# Mutations in a minibinder against a bacterial L,D-TPase domain protein

The target was a bacterial L,D-TPase catalytic domain-containing protein.

Target sequence, possibly one domain of the protein: MSRRSMMVGAAAGLAGCSAGPQVYTGPQVTRIQVFKGQRRMQLLHNNALLKEYGFQLGFTPEGHKVHEGDGRTPEGAYLIDRRNPNSRFHLSLGISYPNSNDVAYARSQGLDPGGDIFIHGTPDRWVGQTDWTWGCIAISNDEMDEVYQMVQTGTLVTIYA

Starting minibinder: MLTYDQFRAYLRRQVPEKSDEELDALAARLYGSYEDYREQRIENGPSPDDIAPDAEALRAAEQ

The predicted pose of the binder on its target:
């Protein structure tokens, strides 16, 4: 019995997967400014504001992070150094905490500076909760979809008090 | 997995400046979140291929 299905093998299944509707095509985000006191995170192209977001911080929202577990969010100059599309917090962008100054300070106090500080989304359990992280910067999942598309590794992040 | 009492004791050590009332409220709100935080660190732990801009950019950010 010959198979009559020779005409079915065309690449019909590939054309629909080539374009995501959320591909960012605007100006490059060249830097991020986080104002912890004002609760504003700004994505900039040089000096031009592209987007601005509110956020939640670590459970001790005032002051620069000193050690693992202190619930503080870092202050200072950093880079976006990781991208994780499979985060338990929806999507995550890694911030390069600790920097050399952070390490030196924590060591001078006999402390572990910690690490693994991210900008990320918000699981349902935490929606509506204030300052629920252990030091990360949390935004809504819809906002994080946008930020994740706009921001590449190597982007400068400056976090102010 | 920490029990609530173990978590509260851990949290006391991390934020010794908080009053007992503040600590009780915080522990009640955050119980369970430490495990999620630890697992995020495990999931997102650096690999050489996933880490960081070049050494020059990183040094500049550290200044």
């Amino acid at each position: 019995m010959s198979r009559r299905s020779m005409m079915v093998g065309a690449a019909a299944g590939l054309a629909g997967c080539s374009a995501g509707p959320q591909v960012y095509t605007g100006p490059q985000v060249t830097r991020i400014q986080v104002f912890k006191g004002q609760r504003r995170m700004q994505l900039l192209h040089n000096n031009a504001l592209l987007k601005e977001y509110g956020f939640q911080l670590g459970f001790t929202p005032e002051g620069h992070k000193v050690h693992e577990g202190d619930g503080r969010t870092p202050e200072g100059a950093y880079l976006i150094d990781r991208r994780n599309p499979n985060s338990r917090f929806h999507l995550s962008l890694g911030i390069s905490y600790p920097n050399s100054n952070d390490v030196a300070y924590a060591r001078s106090q006999g402390l572990d500076p910690g690490g693994d500080i991210f900008i990320h989304g918000t699981p349902d359990r935490w929606v509506g909760q204030t300052d629920w992280t252990w030091g990360c910067i949390a935004i809504s999942n819809d906002e994080m979809d946008e930020v994740y598309q706009m921001v590449q590794t190597g982007t400068l992040v400056t976090i102010y008090a | 997995m920490l029990t609530y009492d173990q978590f509260r004791a851990y949290l006391r050590r991390q934020v010794p400046e908080k009053s007992d009332e503040e600590l009780d409220a915080l522990a009640a709100r955050l119980y369970g979140s430490y495990e999620d935080y630890r697992e995020q660190r495990i999931e997102n732990g650096p690999s050489p291929d996933d880490i960081a801009p070049d050494a020059e950019a990183l040094r500049a950010a550290e200044q």

All structures and binding outcomes here were predicted by computation, and none was measured in an experiment.

1. The first mutant changed binder Tyr10 to Val, Gln14 to Met and Pro53 to Ile. It ranked worse than the start, which remained the working design. In the first helix, Tyr10 had rested against target Trp134 and Gln14 against target His67 and Gly69, while Pro53 had no lasting contact. The mutant could not be placed reliably on the target. Losing an aromatic ring beside Trp134 may have hurt, but no mutation was isolated.

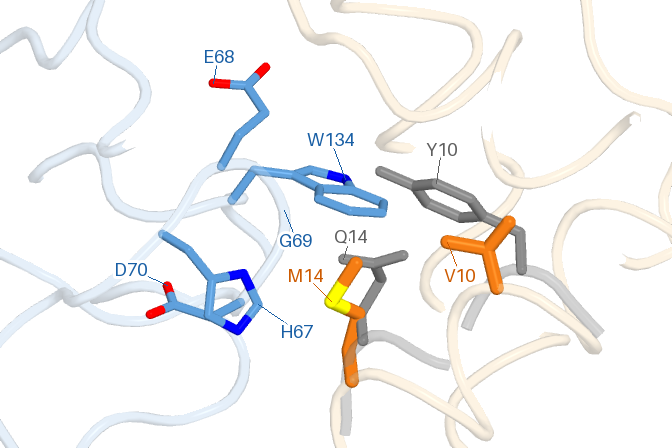
Binder Gln14 to Met and Tyr10 to Val near target His67, Gly69 and Trp134, with old side chains gray, new ones orange and target residues blue. Here and below, any dashes link polar atoms that lie close in one sampled model; the discussion ignores those that don't recur across predictions.

2. Binder Thr3 to Ser was predicted to be tolerated, ranking about level with the working design, and was not kept. Neither small hydroxyl side chain engaged the target consistently from this loop position.

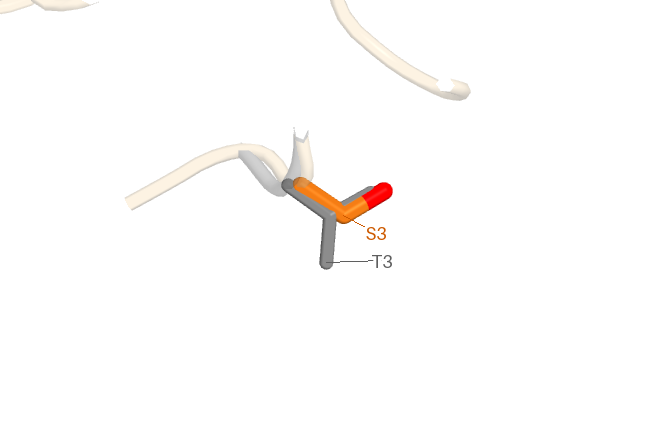
Binder Thr3 to Ser, with no target residue near enough to draw.

3. Binder Thr3 to Ser, Ser33 to Gln and Ala61 to Arg together came out behind in the prediction, with no dependable binding mode. Only Ser33, in the second helix, had been at the interface, lying against target Trp126 and hydrogen-bonding to target Trp134. Since the Thr3 mutation was harmless alone, crowding by the longer glutamine was a plausible cause, though Arg61 could not be excluded.

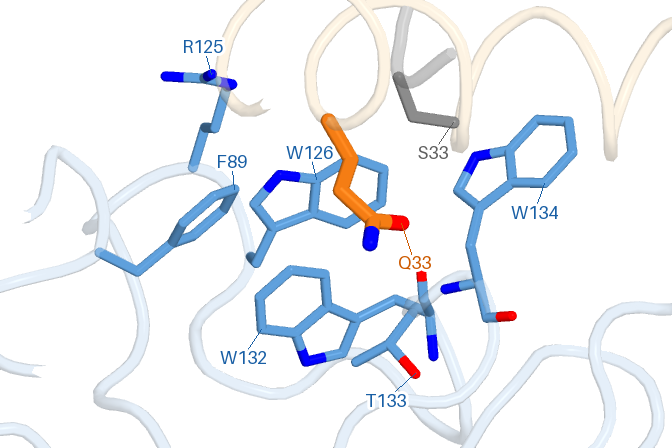
Binder Ser33 to Gln among target Trp126, Trp132 and Trp134.

4. With binder Ser33 to His, Tyr37 to Phe and Ile51 to Ser, predicted affinity was lower. Tyr37 had leaned on target Trp134 and hydrogen-bonded to target Glu68, whereas the loop residue Ile51 had no regular partner. Phenylalanine lacks the hydroxyl for such a bond, and histidine may have been too bulky at position 33. The modelled complex was too uncertain to confirm either idea.

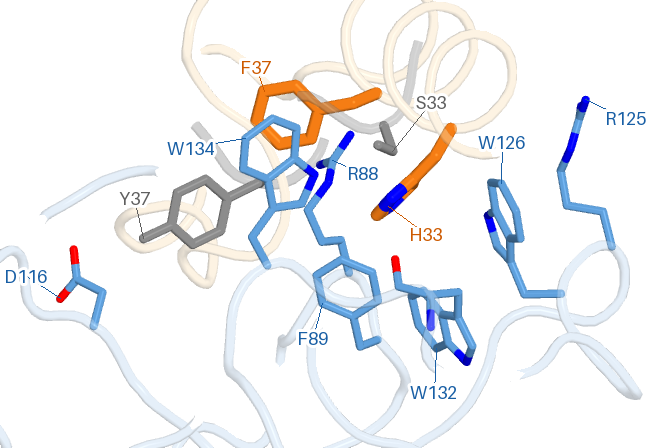
Binder Ser33 to His and Tyr37 to Phe near target Phe89, Trp126, Trp132 and Trp134.

5. The mutant carrying binder Phe7 to Asp, Arg29 to Phe and Glu43 to Val ranked worse and had no trustworthy placement. Phe7 had packed against target Trp134, Arg29 had hydrogen-bonded to the backbone of target Thr130 and Asp131, and Glu43 had formed a salt bridge with target Arg88. Each replacement removed the chemistry behind its contact, so any could have contributed.

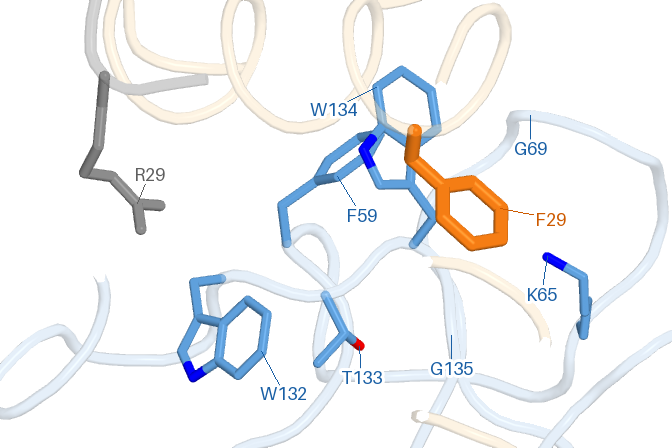
Binder Arg29 to Phe, overlaid on the earlier design's pose, near target Phe59, Trp132 and Trp134.

6. Binder Tyr31 to Glu, Ala52 to Lys and Glu62 to Leu left predicted affinity about unchanged and were not adopted. Position 31 still hydrogen-bonded to target Arg125 through its backbone, which needs no particular side chain. The binder shifted, with its Lys52 grazing target Asp81 and its Val15 meeting target Asp70, while position 62 stayed free.

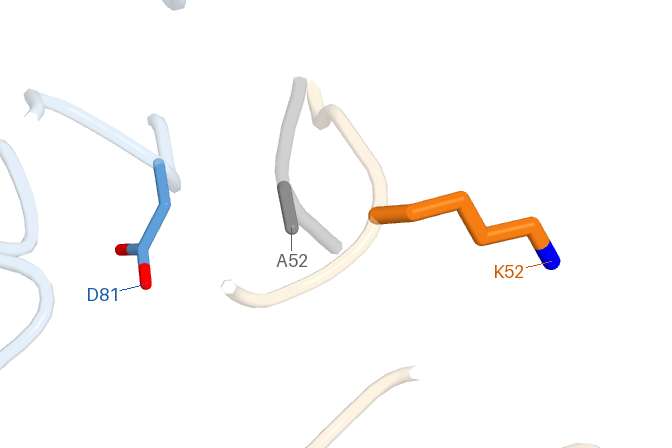
Binder Ala52 to Lys beside target Asp81.

7. Binder Pro46 to Val, Ala52 to Gly and Glu62 to Arg came out ahead in the prediction, and all entered the working design. None of these positions had held the target before. Now the Gly52 backbone hydrogen-bonded to target Glu68, Val46 brushed target Asp116, and Arg62 remained unengaged. In a shifted pose, binder Tyr10 and Ser33 bonded to the backbone of target Gly69 and Trp132, respectively, while losses included the salt bridge from binder Glu39 to target Arg88. Greater backbone freedom may have let the binder resettle, but credit belonged to the set.

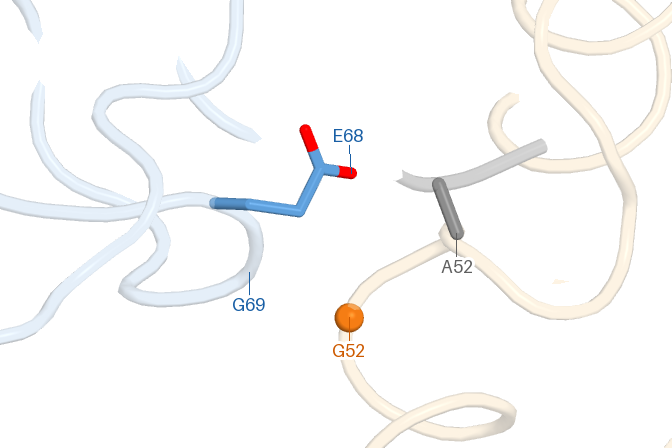
Binder Ala52 to Gly near target Glu68 and Gly69, with the old binder overlaid on the new pose.

8. On its own, binder Arg41 to Ala was predicted to be damaging. From the second helix, the arginine had made salt bridges with target Glu68 and Asp116 and a hydrogen bond to the backbone of target Gly115. Alanine made none of these, and binder Tyr37 switched its hydrogen bond from target Glu68 to His120. Leaving the acidic patch unpaired probably carried a cost in this setting.

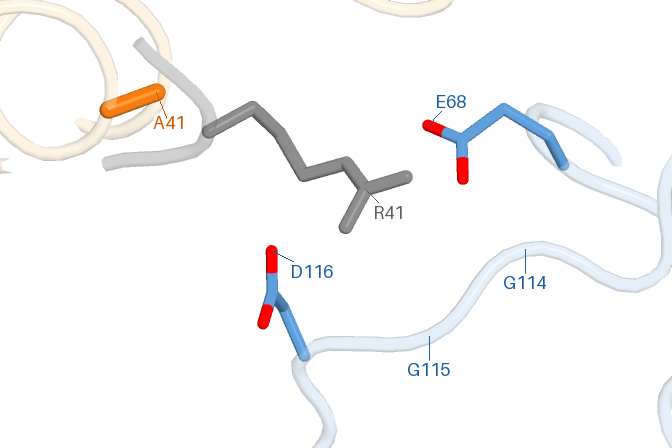
Binder Arg41 to Ala beside target Glu68, Gly115 and Asp116.

9. The next mutant combined binder Glu35 to Gln, Arg41 to Ala and Pro48 to Ala. It ranked better and became the working design. The Arg41 salt bridges vanished again, position 35 lost a faint contact with target Arg125, and loop position 48 had no partner before or after. Binder Leu11, Gln14 and Leu26 gained packing against target Trp134, Gly69 and Phe59, respectively. Because Ala41 alone had fallen behind, one or both companion mutations evidently outweighed or removed its cost.

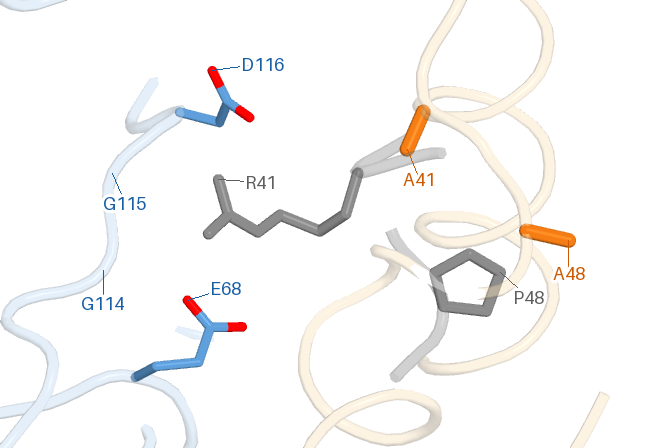
Binder Arg41 to Ala and Pro48 to Ala, with target Glu68, Gly115 and Asp116.

10. Predicted affinity was far lower with binder Tyr10 to Leu, Leu11 to Met and Asp36 to Met. Position 10 lost target Trp134, although Met11 kept that contact and added target Phe59. Asp36 had formed a salt bridge with target Arg125 and a hydrogen bond with target Trp126; Met36 offered only packing, against target Arg88, Phe89, Pro123 and Trp126. Broader nonpolar contact apparently could not replace the lost ring and polar bonds.

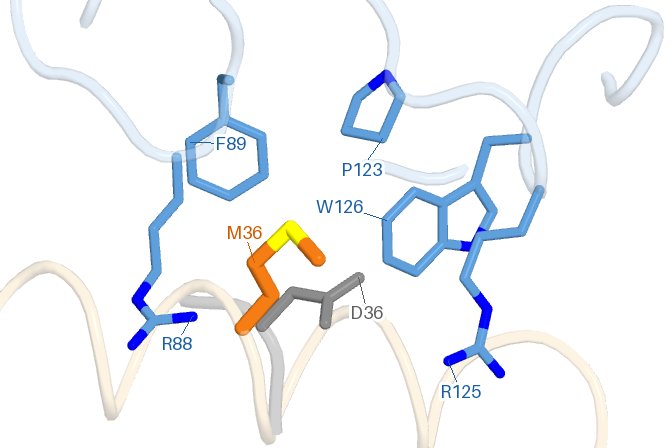
Binder Asp36 to Met among target Arg88, Phe89, Arg125 and Trp126.

11. Binder Tyr10 to Arg, Gln14 to Asn and Ser33 to Met ranked far worse, leaving the binding mode unresolved. Tyr10 and Gln14 had lain against target Trp134 and Gly69. Ser33 had hydrogen-bonded to target Trp134 and the backbone of target Trp132, a role for which a long methionine without a hydroxyl seemed poorly suited.

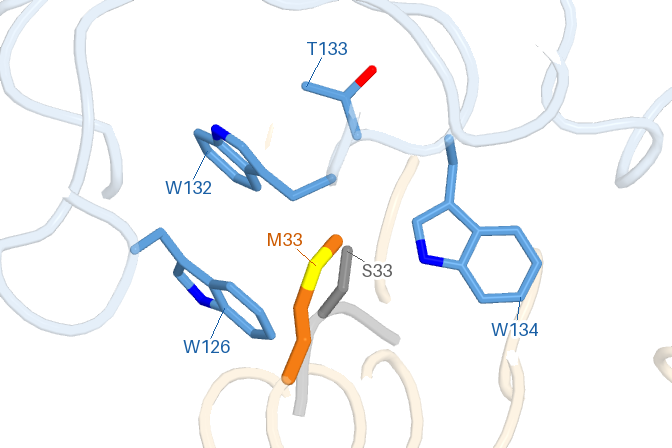
Binder Ser33 to Met near target Trp126, Trp132 and Trp134.

12. The single mutation of binder Glu17 to Gly was predicted to be advantageous and joined the working design. Neither residue made a persistent target contact from the loop between the first two helices, so contacts did not explain the gain. Glycine may have eased the turn.

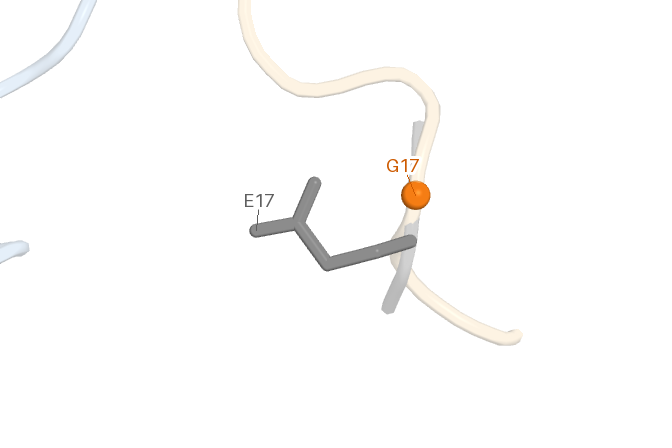
Binder Glu17 to Gly, with no target residue within drawing distance.

13. Binder Tyr10 to His, Val15 to Tyr and Glu39 to Ser came out far behind in the prediction. Val15 had only skimmed target Phe59 and Asp70, whereas Tyr15 hydrogen-bonded to target Thr60, and position 39 still touched target Arg88. However, binder positions 10 and 11 lost target Trp134, binder Gln14 lost target Gly69, and binder Leu26 lost target Phe59. The new bond seemed a poor exchange for that packing.

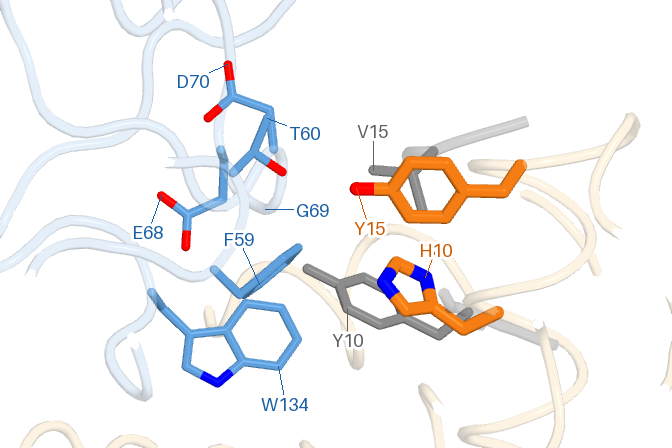
Binder Val15 to Tyr and Tyr10 to His near target Phe59, Thr60 and Trp134.

14. Together, binder Gln14 to Glu, Leu30 to Val and Tyr34 to Arg were predicted to be severely damaging. Position 14 let go of target Gly69, perhaps repelled by the acidic residues flanking it. Val30 retained target Phe59 and Trp132 and added Trp134, while Arg34 met that tryptophan with a charge in place of a ring. Despite gains elsewhere, binder Arg29 and Gln40 lost hydrogen bonds to target Asp131 and Ser87. These mixed changes revealed no single cause.

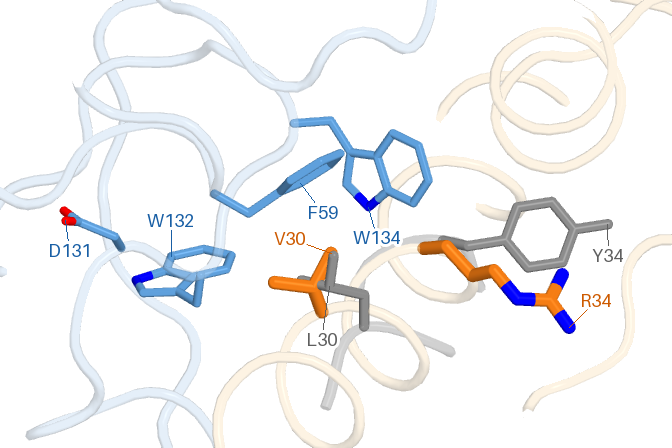
Binder Leu30 to Val and Tyr34 to Arg near target Phe59, Trp132 and Trp134.

15. The mutant with binder Tyr37 to Phe, Glu39 to Arg and Gln40 to Tyr ranked far worse. Tyr37 had nestled among target Phe89, His120, Trp132, Thr133, Trp134 and Cys136, hydrogen-bonding to His120. Gln40 had bonded to target Ser87 and the backbone of target Arg88, a residue Glu39 also touched. The binder now sat differently, with Phe37 near target Leu79 and Thr153 and the other two disengaged. Lost hydrogen bonds, or repulsion from Arg88, could have disfavored the original site.

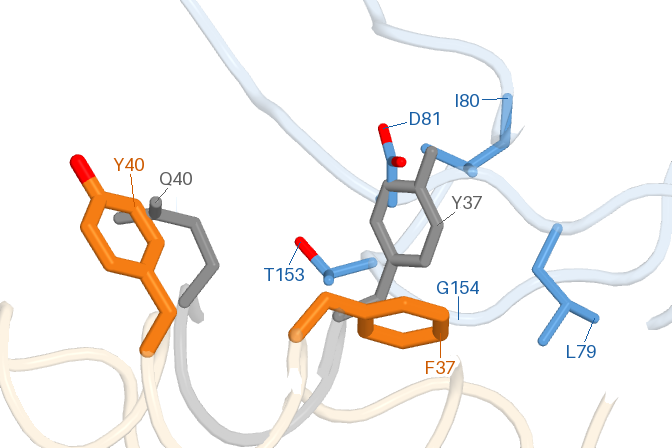
Binder Tyr37 to Phe and Gln40 to Tyr near target Leu79, Asp81 and Thr153, with the old binder overlaid on the new pose.

16. Reverting binder Ala48 to Pro gave much lower predicted affinity. Neither residue held the target, and binder Glu39 even regained its salt bridge with target Arg88, so contacts did not account for the drop. The reversion isolated Ala48 as important in this design, possibly because proline restricted the loop's shape.

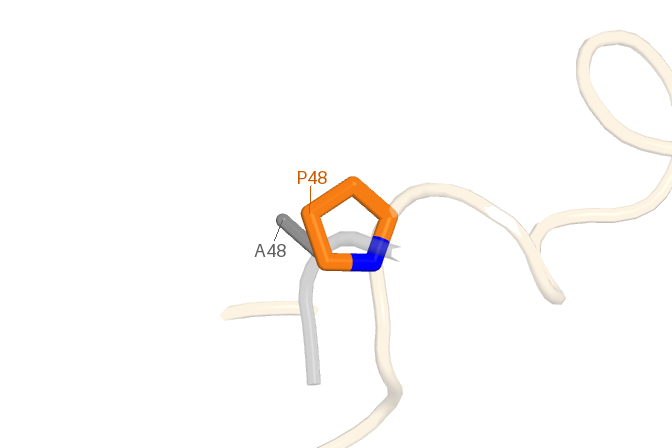
Binder Ala48 to Pro, with no target residue close enough to show.

17. Binder Tyr10 to Arg, Tyr34 to Trp and Tyr37 to Ala fell far behind in the prediction, and no credible arrangement emerged. All three tyrosines had contacted target Trp134. Alanine could hardly have filled the pocket occupied by Tyr37, though its effect was not separated from the others.

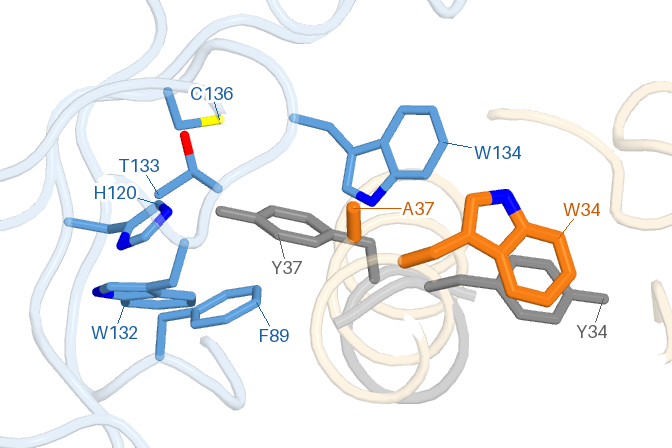
Binder Tyr37 to Ala and Tyr34 to Trp near target His120, Trp134 and Cys136.

18. With binder Leu11 to Ile, Val15 to Asn and Glu43 to Asp, predicted affinity was lower. Asp43 preserved the salt bridge with target Arg88, but Ile11 lost target Trp134 and Asn15 lost the light contacts with target Phe59 and Asp70. Those losses seemed a likelier cause than the shorter acid.

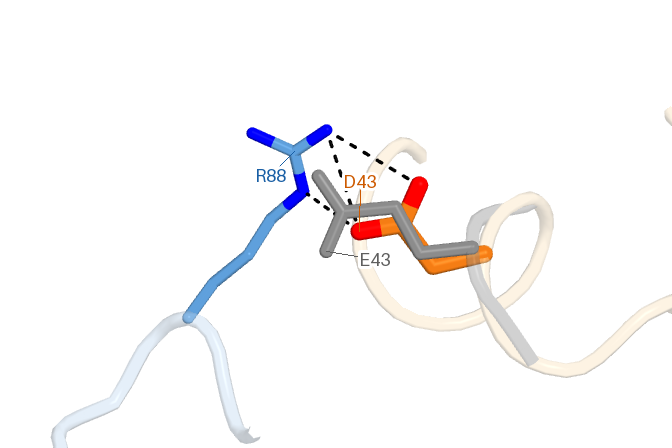
Binder Glu43 to Asp beside target Arg88.

The best design overall was mutant 12, which ranked far better than the start and had a confidently predicted interface. It carried Glu17 to Gly, Glu35 to Gln, Arg41 to Ala, Pro46 to Val, Pro48 to Ala, Ala52 to Gly and Glu62 to Arg.

Final minibinder: MLTYDQFRAYLRRQVPGKSDEELDALAARLYGSYQDYREQAIENGVSADDIGPDAEALRAARQ

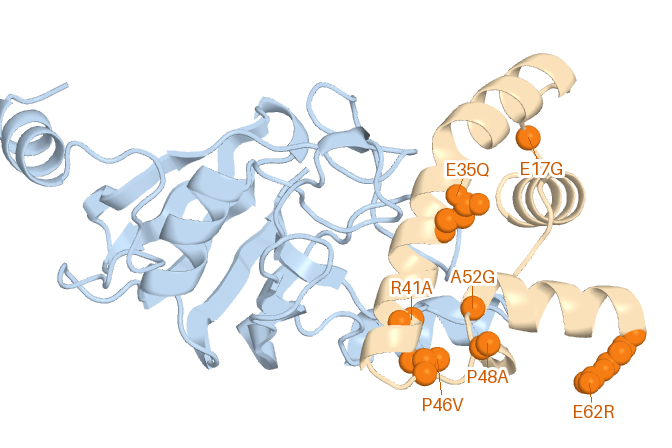
The whole final complex, with the target pale blue, the binder pale orange and side chains that differ from the start as orange spheres.

The predictions favored a binder that surrounded target Trp134 with aromatic and nonpolar side chains (Phe7, Tyr10, Leu11, Tyr34 and Tyr37) and covered target Phe59 with Leu26 and Leu30. The favored second helix placed a small Ser33 among the target's tryptophans and a Tyr37 hydrogen-bonded to target His120. Its acidic Asp36 and Glu43 paired with target Arg125 and Arg88, while its Arg29 and Gln40 bonded to target backbone. These preferences were inferred largely from contacts and grouped mutations.

The predicted gains came from positions without stable contacts in the final complex, with the clearest support for the binder's loop residues Gly17 and Ala48. The predictions disfavored restoring Pro48, removing Arg41 without accompanying changes, and every combination that enlarged Ser33 or replaced Tyr10 or Tyr37.